Substitutions in a minibinder against ketosteroid isomerase

A phenylalanine on a β-strand of the target, ketosteroid isomerase from Mycobacteriales, lay beneath the second and third helices of a 66-residue minibinder, with target loops and helices completing the site. The structures described here were modeled, and every statement about binding is a prediction drawn from them rather than a measurement.

Target sequence: MNTAPVLRELAEAFNAGDWSKLREMVSDDVVVVDIAAGGEISTGADAFVRGDQNWRNAFTDFAVEILSVVGDSTHAAGDFILRGTHTGPMPTPWGDIAATGRKVELPFAMFCEVVEGKVAVIRDHYNPALAMSQIGVEPNRA

Starting binder sequence: MMGIDAGLRAFSKDPDEELERMMRHVDEDIEIKKKLAGAEAAEKLRERHYRDNRENKEYVIRLLAT

Folding the sequences together gives this model.
Amino acid sequence: MNTAPVLRELAEAFNAGDWSKLREMVSDDVVVVDIAAGGEISTGADAFVRGDQNWRNAFTDFAVEILSVVGDSTHAAGDFILRGTHTGPMPTPWGDIAATGRKVELPFAMFCEVVEGKVAVIRDHYNPALAMSQIGVEPNRA
Amino acid sequence: MMGIDAGLRAFSKDPDEELERMMRHVDEDIEIKKKLAGAEAAEKLRERHYRDNRENKEYVIRLLAT
Repeated sequence: MNTAPVLRELAEAFNAGDWSKLREMVSDDVVVVDIAAGGEISTGADAFVRGDQNWRNAFTDFAVEILSVVGDSTHAAGDFILRGTHTGPMPTPWGDIAATGRKVELPFAMFCEVVEGKVAVIRDHYNPALAMSQIGVEPNRA
Repeated sequence: MMGIDAGLRAFSKDPDEELERMMRHVDEDIEIKKKLAGAEAAEKLRERHYRDNRENKEYVIRLLAT
């Protein structure tokens, strides 16, 4: 059984804001590794859904465009573009950045492992500095 | 949770060490990409991730210099 359709369905549920579907698709103890966040790990279906909701708190229209999805019987990998408009506060180490109204387009790669028909591990790759630059937050001019 | 905060914070302590650490995570996934989509696709993805992580490192270094 190929798992690529599972990853595609996960992305579609995110785009629909179907939080109950997202929760159903992952195991109760799903592990999410955010590579862009230094490999930070969250565990649990509720934490996973909350993480996706948090993206939409800062970017209420956030959605993924699917570029490609490949998979085998246990693993899938997807390449996406994450798009949205900065309409809510975005947390940073230096405080929240108030909505700028600017659009972002973020290349996004996701790897997942599927166990017994549910997503058990998610590993996310994206570029925080690109997001910051796109909303107009630039380091000090040198 | 949105990872932008944590990602920027991670590079603040030891940017070169953090880049190496992040690339070890990347390389684990690149092996999966190679099995699923072949060596050319895997190498292109690795090059993109290295560029992204280097950009994050340099962004944080510049930001902390202020």

Each candidate was made from, and compared with, the working design, meaning the best design up to that point. All substitutions were in the binder.

The pair G7F and M22G was predicted to improve binding over the starting design. In helix 1, Gly7 had only grazed target Ala36 and Ala37, whereas Phe7 rested against target Pro128. In helix 2, Met22 had packed against target Ala36 and Gly38, while Gly22 made little contact. An aromatic ring against proline is a plausible source of the gain, although this comparison did not separate the substitutions. Both entered the working design.

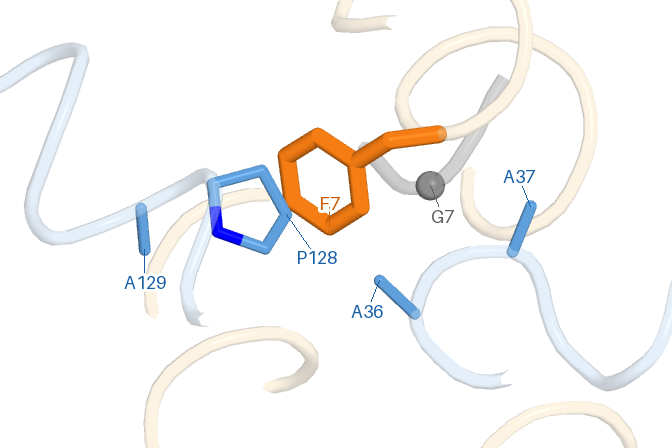
G7F is shown with the old residue in gray, the new side chain in orange, and target Ala36, Ala37, Pro128 and Ala129 in blue. Here and below, any dashes link polar atoms that lie close in one sampled model; the description keeps to bonds found in a majority of the models.

Combining F11L with R62L was predicted to impair binding. Binder Phe11 had brushed target Ala36 and Gly38, and leucine reached only Ala36. In helix 3, Leu62 lay against target Pro139 as arginine had. Binder His25 also lost a hydrogen bond to target Arg123 and its packing against Gly39. The cost could not be assigned to either substitution, and neither was kept.

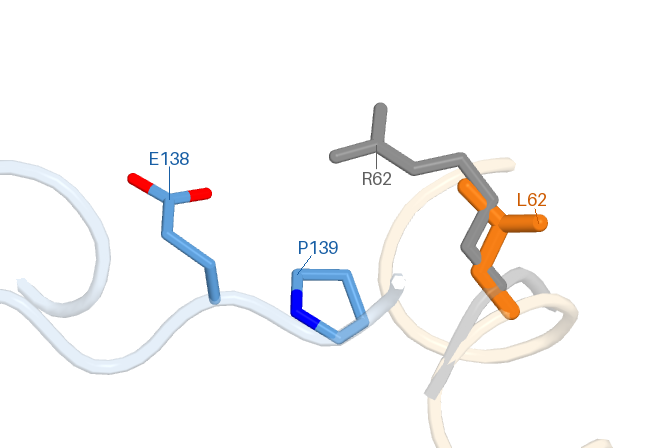
R62L is shown beside target Glu138 and Pro139.

Impaired binding was predicted for A10L with Y59T, so the working design stood. Leu10 kept alanine's contact with target Ala37. In helix 3, Tyr59 had spanned target Ala129, Met132 and Pro139 and hydrogen-bonded to the Val137 backbone, but threonine reached only Ala129. Uncovering this nonpolar patch was a likely cause, though a contribution from A10L could not be excluded.

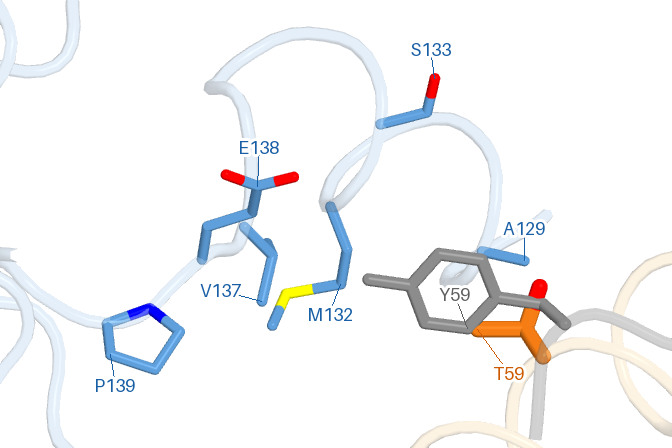
Y59T is shown among target Ala129, Met132, Val137 and Pro139.

The candidate carrying I4V and D29P was predicted to impair binding and was set aside. Binder Val4 retained target Trp55, Met90 and Met132 but lost Pro128. Binder Pro29 still touched target Phe111 and Arg123, yet lacked aspartate's salt bridge to Arg123 and hydrogen bond to His125. Proline also has no amide hydrogen and may have strained helix 2. Any of these changes could have contributed.

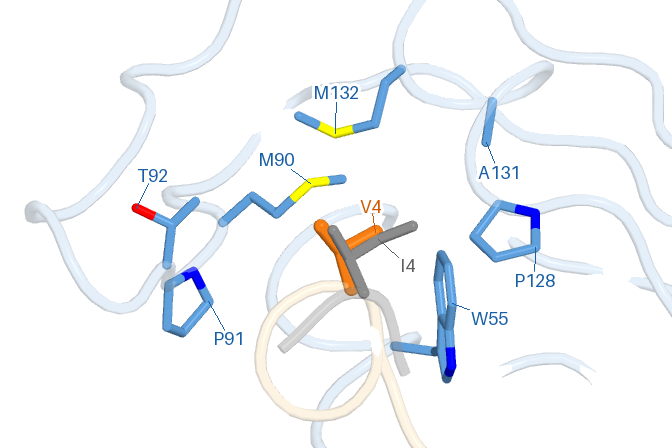
I4V is shown with target Trp55, Met90, Pro128 and Met132.

T66S was predicted to leave binding essentially unchanged. At the binder's C-terminus, threonine had lightly touched target Asn140, and serine sat against it more closely. Both side chains are small and carry a hydroxyl, and the missing methyl group apparently mattered little at this edge of the interface. The working design kept Thr66.

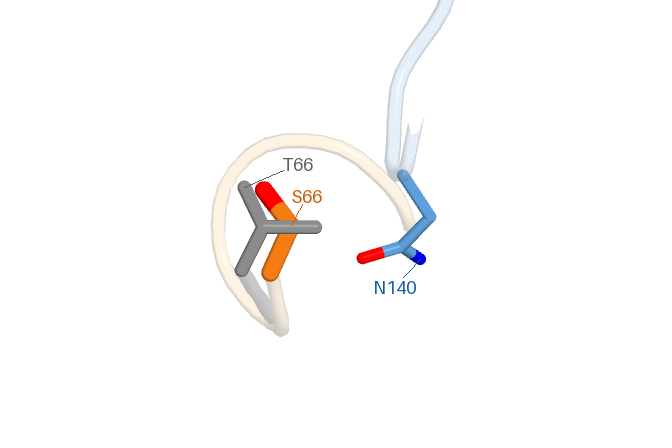
T66S is shown next to target Asn140.

With I4L and N53Q together, predicted binding stayed about the same. Binder Leu4 met target Trp55, Met90, Pro128 and Met132 just as isoleucine had, suggesting that this hydrophobic cluster accepted either isomer. Binder Asn53 had skimmed target Ile35, and glutamine added only a faint contact with Ala36. Neither substitution was carried forward.

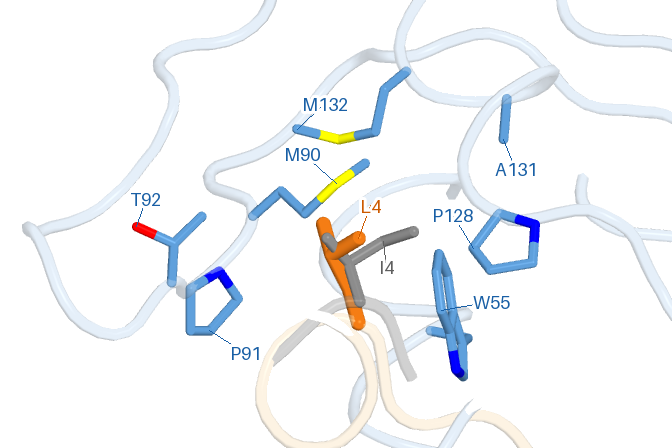
I4L is shown among target Trp55, Met90, Pro128 and Met132.

Y59Q alone was predicted to impair binding severely. Glutamine still reached target Ala129, Met132 and Pro139, but the hydrogen bond to the Val137 backbone disappeared, and some distant contacts shifted. A flexible polar amide was probably a poor replacement for a flat ring on this nonpolar surface, even with the same neighbors. Tyr59 stayed in the working design.

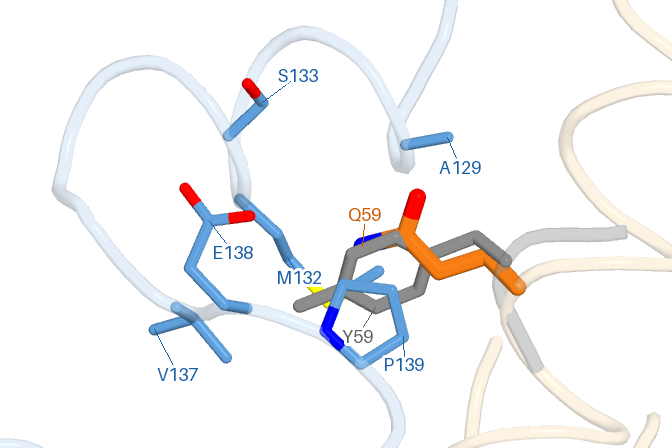
Y59Q is shown with target Ala129, Met132, Val137 and Pro139.

The single substitution F7V was predicted to impair binding and was not retained. Valine kept the contact with target Pro128 and added Ala36 and Ala37, while binder Ile4 drew away from Pro128. Touching more residues thus did not help. The ring may have covered the proline better, and β-branched valine is also less well suited to a helix.

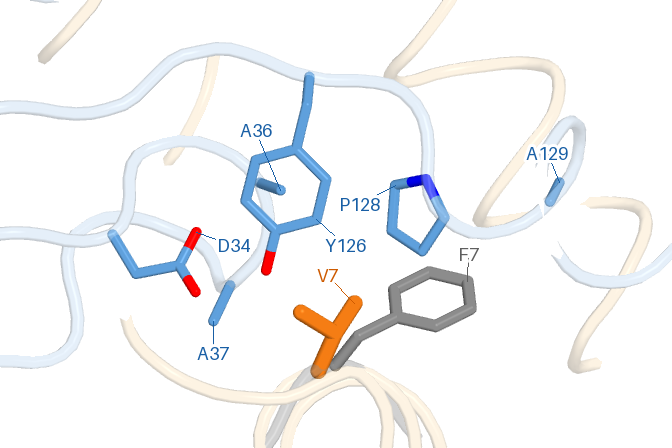
F7V is shown near target Ala36, Ala37, Tyr126 and Pro128.

For G22S with L63V, the prediction was impaired binding. Binder Ser22 formed a hydrogen bond to the backbone of target Ile35, which glycine had scarcely touched, and binder Val63 kept leucine's contacts with target Trp94 and Pro139. Binder Met1 lost contacts elsewhere. The local contacts did not explain the result, although the shorter valine may have fitted less snugly. Both substitutions were dropped.

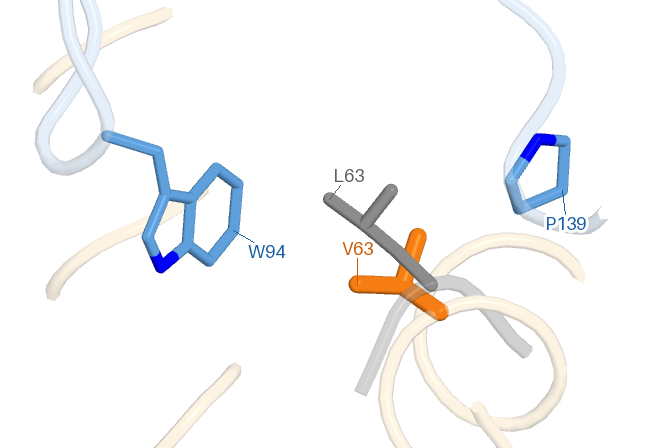
L63V is shown beside target Trp94 and Pro139.

Combining H49L with Y59F was predicted to improve binding. Binder Leu49 lay against target His125 as histidine had. Binder Phe59 covered target Ala129, Met132 and Pro139, giving up tyrosine's hydrogen bond to Val137. Each substitution removed polar atoms while preserving packing, which may have lowered the cost of shedding water, but this candidate alone could not apportion the gain. It became the working design.

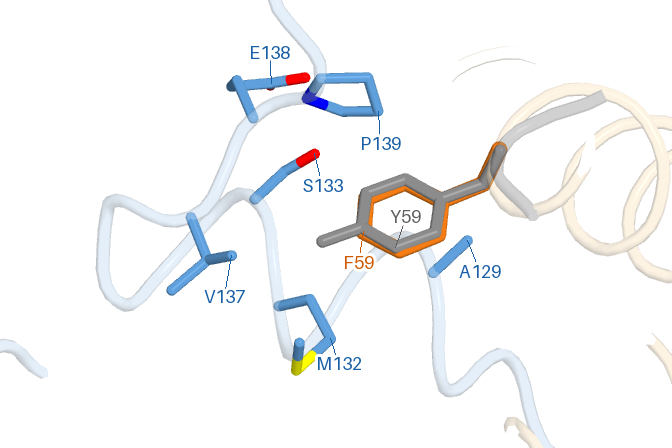
Y59F is shown among target Ala129, Met132, Val137 and Pro139.

N53L alone was predicted to improve binding and was carried forward. Leucine, like asparagine, made only glancing contact with target Ile35, so the contacts offered no clear explanation. Leucine favors helices more than asparagine does and may have steadied helix 3, or its nonpolar surface may have suited the space near Ile35 better than an amide did.

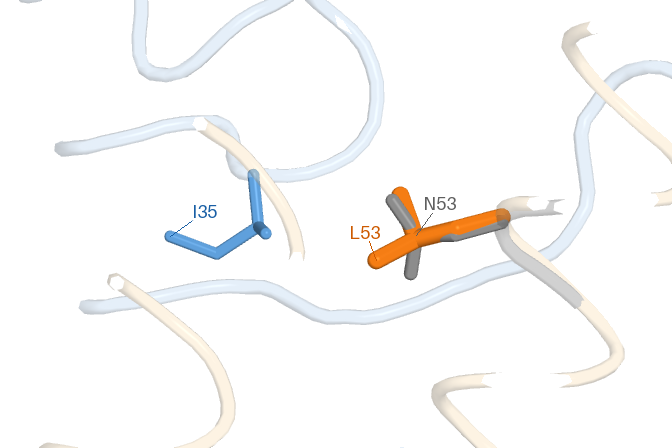
N53L is shown next to target Ile35.

Little change in binding was predicted for E28W with D52Q. Binder Glu28 had formed a salt bridge with target Arg123, which tryptophan merely brushed. Binder Gln52 stayed against target Asn127, but its hydrogen bond went to the Tyr126 backbone instead of Asn127. Unless the effects offset one another, the Glu28 salt bridge was dispensable. The working design was unchanged.

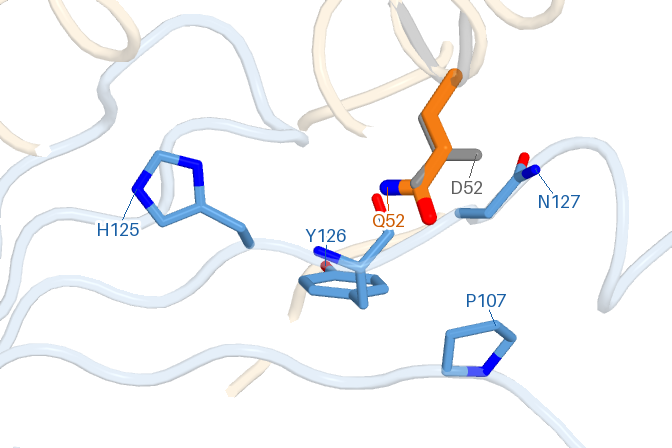
D52Q is shown with target Pro107, His125, Tyr126 and Asn127.

The reversion F59Y was predicted to leave binding about the same, and Phe59 was retained. Tyrosine restored the hydrogen bond to the backbone of target Val137 and kept the packing against Ala129, Met132 and Pro139. Taken with the threonine and glutamine candidates, this pointed to the ring, rather than the hydroxyl, as the useful feature. It also suggested that H49L had supplied most of the gain in its pairing with Y59F.

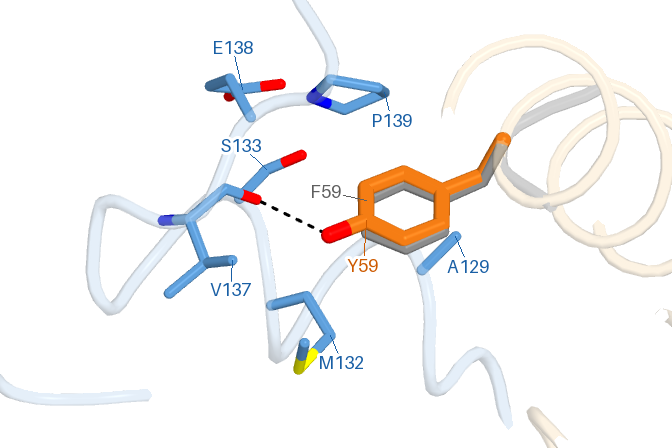
F59Y is shown beside target Ala129, Met132, Val137 and Pro139.

Together, G3R and L36H had no appreciable effect on predicted binding. Binder Gly3 had lain loosely near target Asp34, Trp55 and Tyr126, whereas arginine formed a salt bridge with target Glu40. Binder His36 kept leucine's contacts with target Val70, Gly71 and Asp72, lost Ala76 and hydrogen-bonded to Asp72. The new polar interactions may only have repaid the cost of displacing water. Neither substitution was adopted.

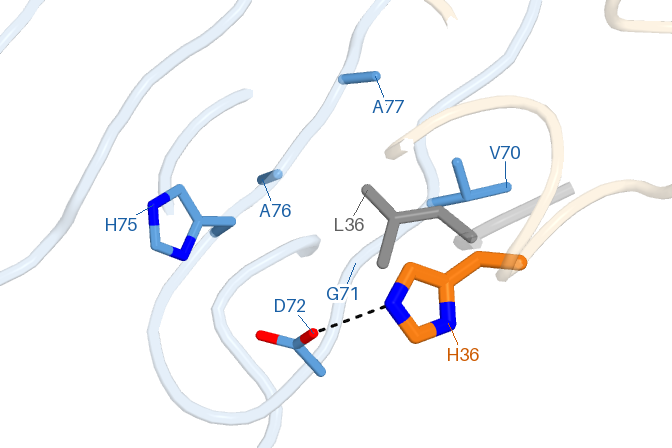
L36H is shown among target Val70, Gly71, Asp72 and Ala76.

The candidate with R9V and D52S was predicted to bind about as well as the working design, which it did not replace. Binder Val9 kept only a trace of arginine's packing against target Pro93. Binder Ser52 preserved both the packing and the hydrogen bond with target Asn127, suggesting that a neutral polar group could serve there as well as a carboxylate.

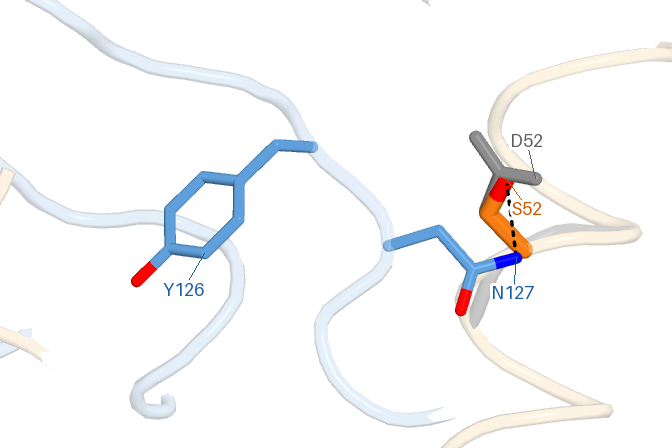
D52S is shown next to target Tyr126 and Asn127.

M1K with M2F was predicted neither to improve nor to impair binding, and was not kept. Binder Met1 had contacted target Trp55 and Asp124, whereas lysine formed a salt bridge with target Glu40. Binder residue 2 moved from target Val32, Asp34, Glu40 and Ser42 to a patch including Trp55, Met90 and Pro91. So much rearrangement with so little effect suggested that the N-terminus had no strongly preferred placement.

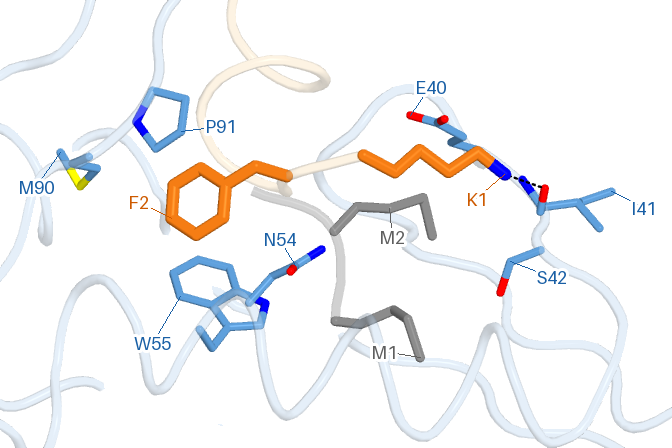
M2F and M1K are shown near target Glu40, Asn54, Trp55 and Met90, with the old binder laid onto the new pose.

Introducing D5E and A10R left predicted binding much as it was. Binder Glu5 lay against target Thr92 and Pro93 as aspartate had. Binder Arg10 exchanged alanine's contact with target Ala37 for a hydrogen bond to the Gly38 backbone and a salt bridge with Glu40. Binder Arg9 also left target Pro93 for Glu40. Pairing with this glutamate again brought no net gain, perhaps because water competed for it, and the working design stood.

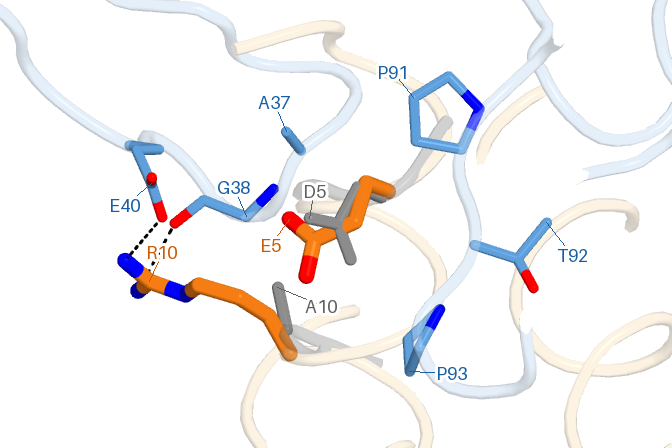
D5E and A10R are shown with target Ala37, Gly38, Glu40, Thr92 and Pro93.

For M1E with K33R, essentially unchanged binding was predicted. Binder Glu1 gave up methionine's contacts with target Trp55 and Asp124 and only skirted Glu40, Arg50 and Asn54. Binder Arg33 reproduced lysine's salt bridge to target Asp79 and its packing against Phe111, as might be expected of another long, positively charged side chain. Neither substitution was retained.

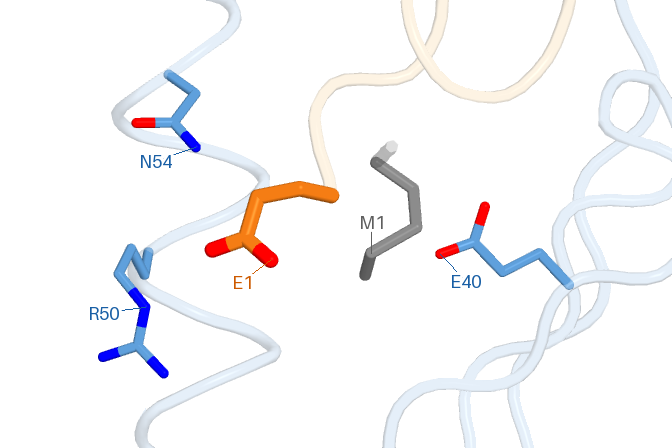
M1E is shown near target Glu40, Arg50 and Asn54, with the old binder superimposed on the new pose.

The best design overall carried G7F, M22G, H49L, N53L and Y59F. Together these were predicted to improve binding greatly over the start, and the interface was modeled with confidence.

Final binder sequence: MMGIDAFLRAFSKDPDEELERGMRHVDEDIEIKKKLAGAEAAEKLRERLYRDLRENKEFVIRLLAT

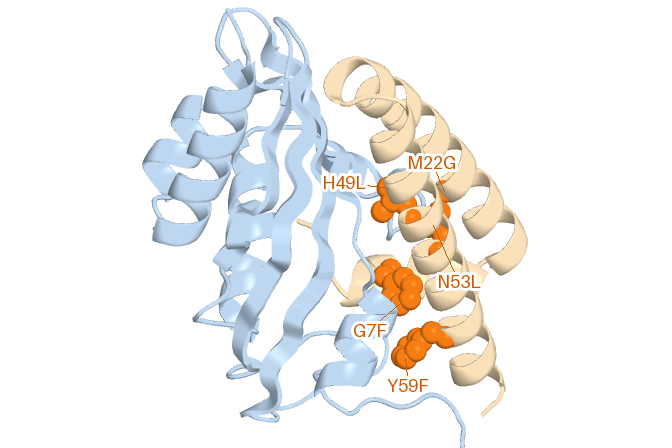
The final complex is shown with the target in pale blue, the binder in pale orange, and the side chains that differ from the start as orange spheres.

The predictions favored a binder that covered the target's nonpolar surfaces with hydrophobic side chains of sufficient size. The clearest preferences were for an aromatic ring, phenylalanine or tyrosine, at binder position 59 over target Ala129, Met132 and Pro139, and for phenylalanine at position 7 against target Pro128. Leucine was favored at binder position 53 and, by inference, at 49 beside target His125. Isoleucine or leucine at position 4 suited the cluster around target Trp55, while binder Leu8, Leu63 and Leu64 met target Trp94. Binder Ile32 and Leu45, which were never varied, covered target Phe111.

Around that phenylalanine, the favored designs kept binder Asp29 paired with target Arg123 and His125, and a positive side chain at position 33 facing target Asp79. Binder position 52 accepted several hydrogen-bonding side chains near target Asn127. Added salt bridges to target Glu40 and changes at the binder's termini offered no predicted benefit. The predictions argued most directly against glutamine at position 59 and valine at 7 and, from paired substitutions only, cautioned against proline at 29, threonine at 59 and shortening to valine at 4 or 63.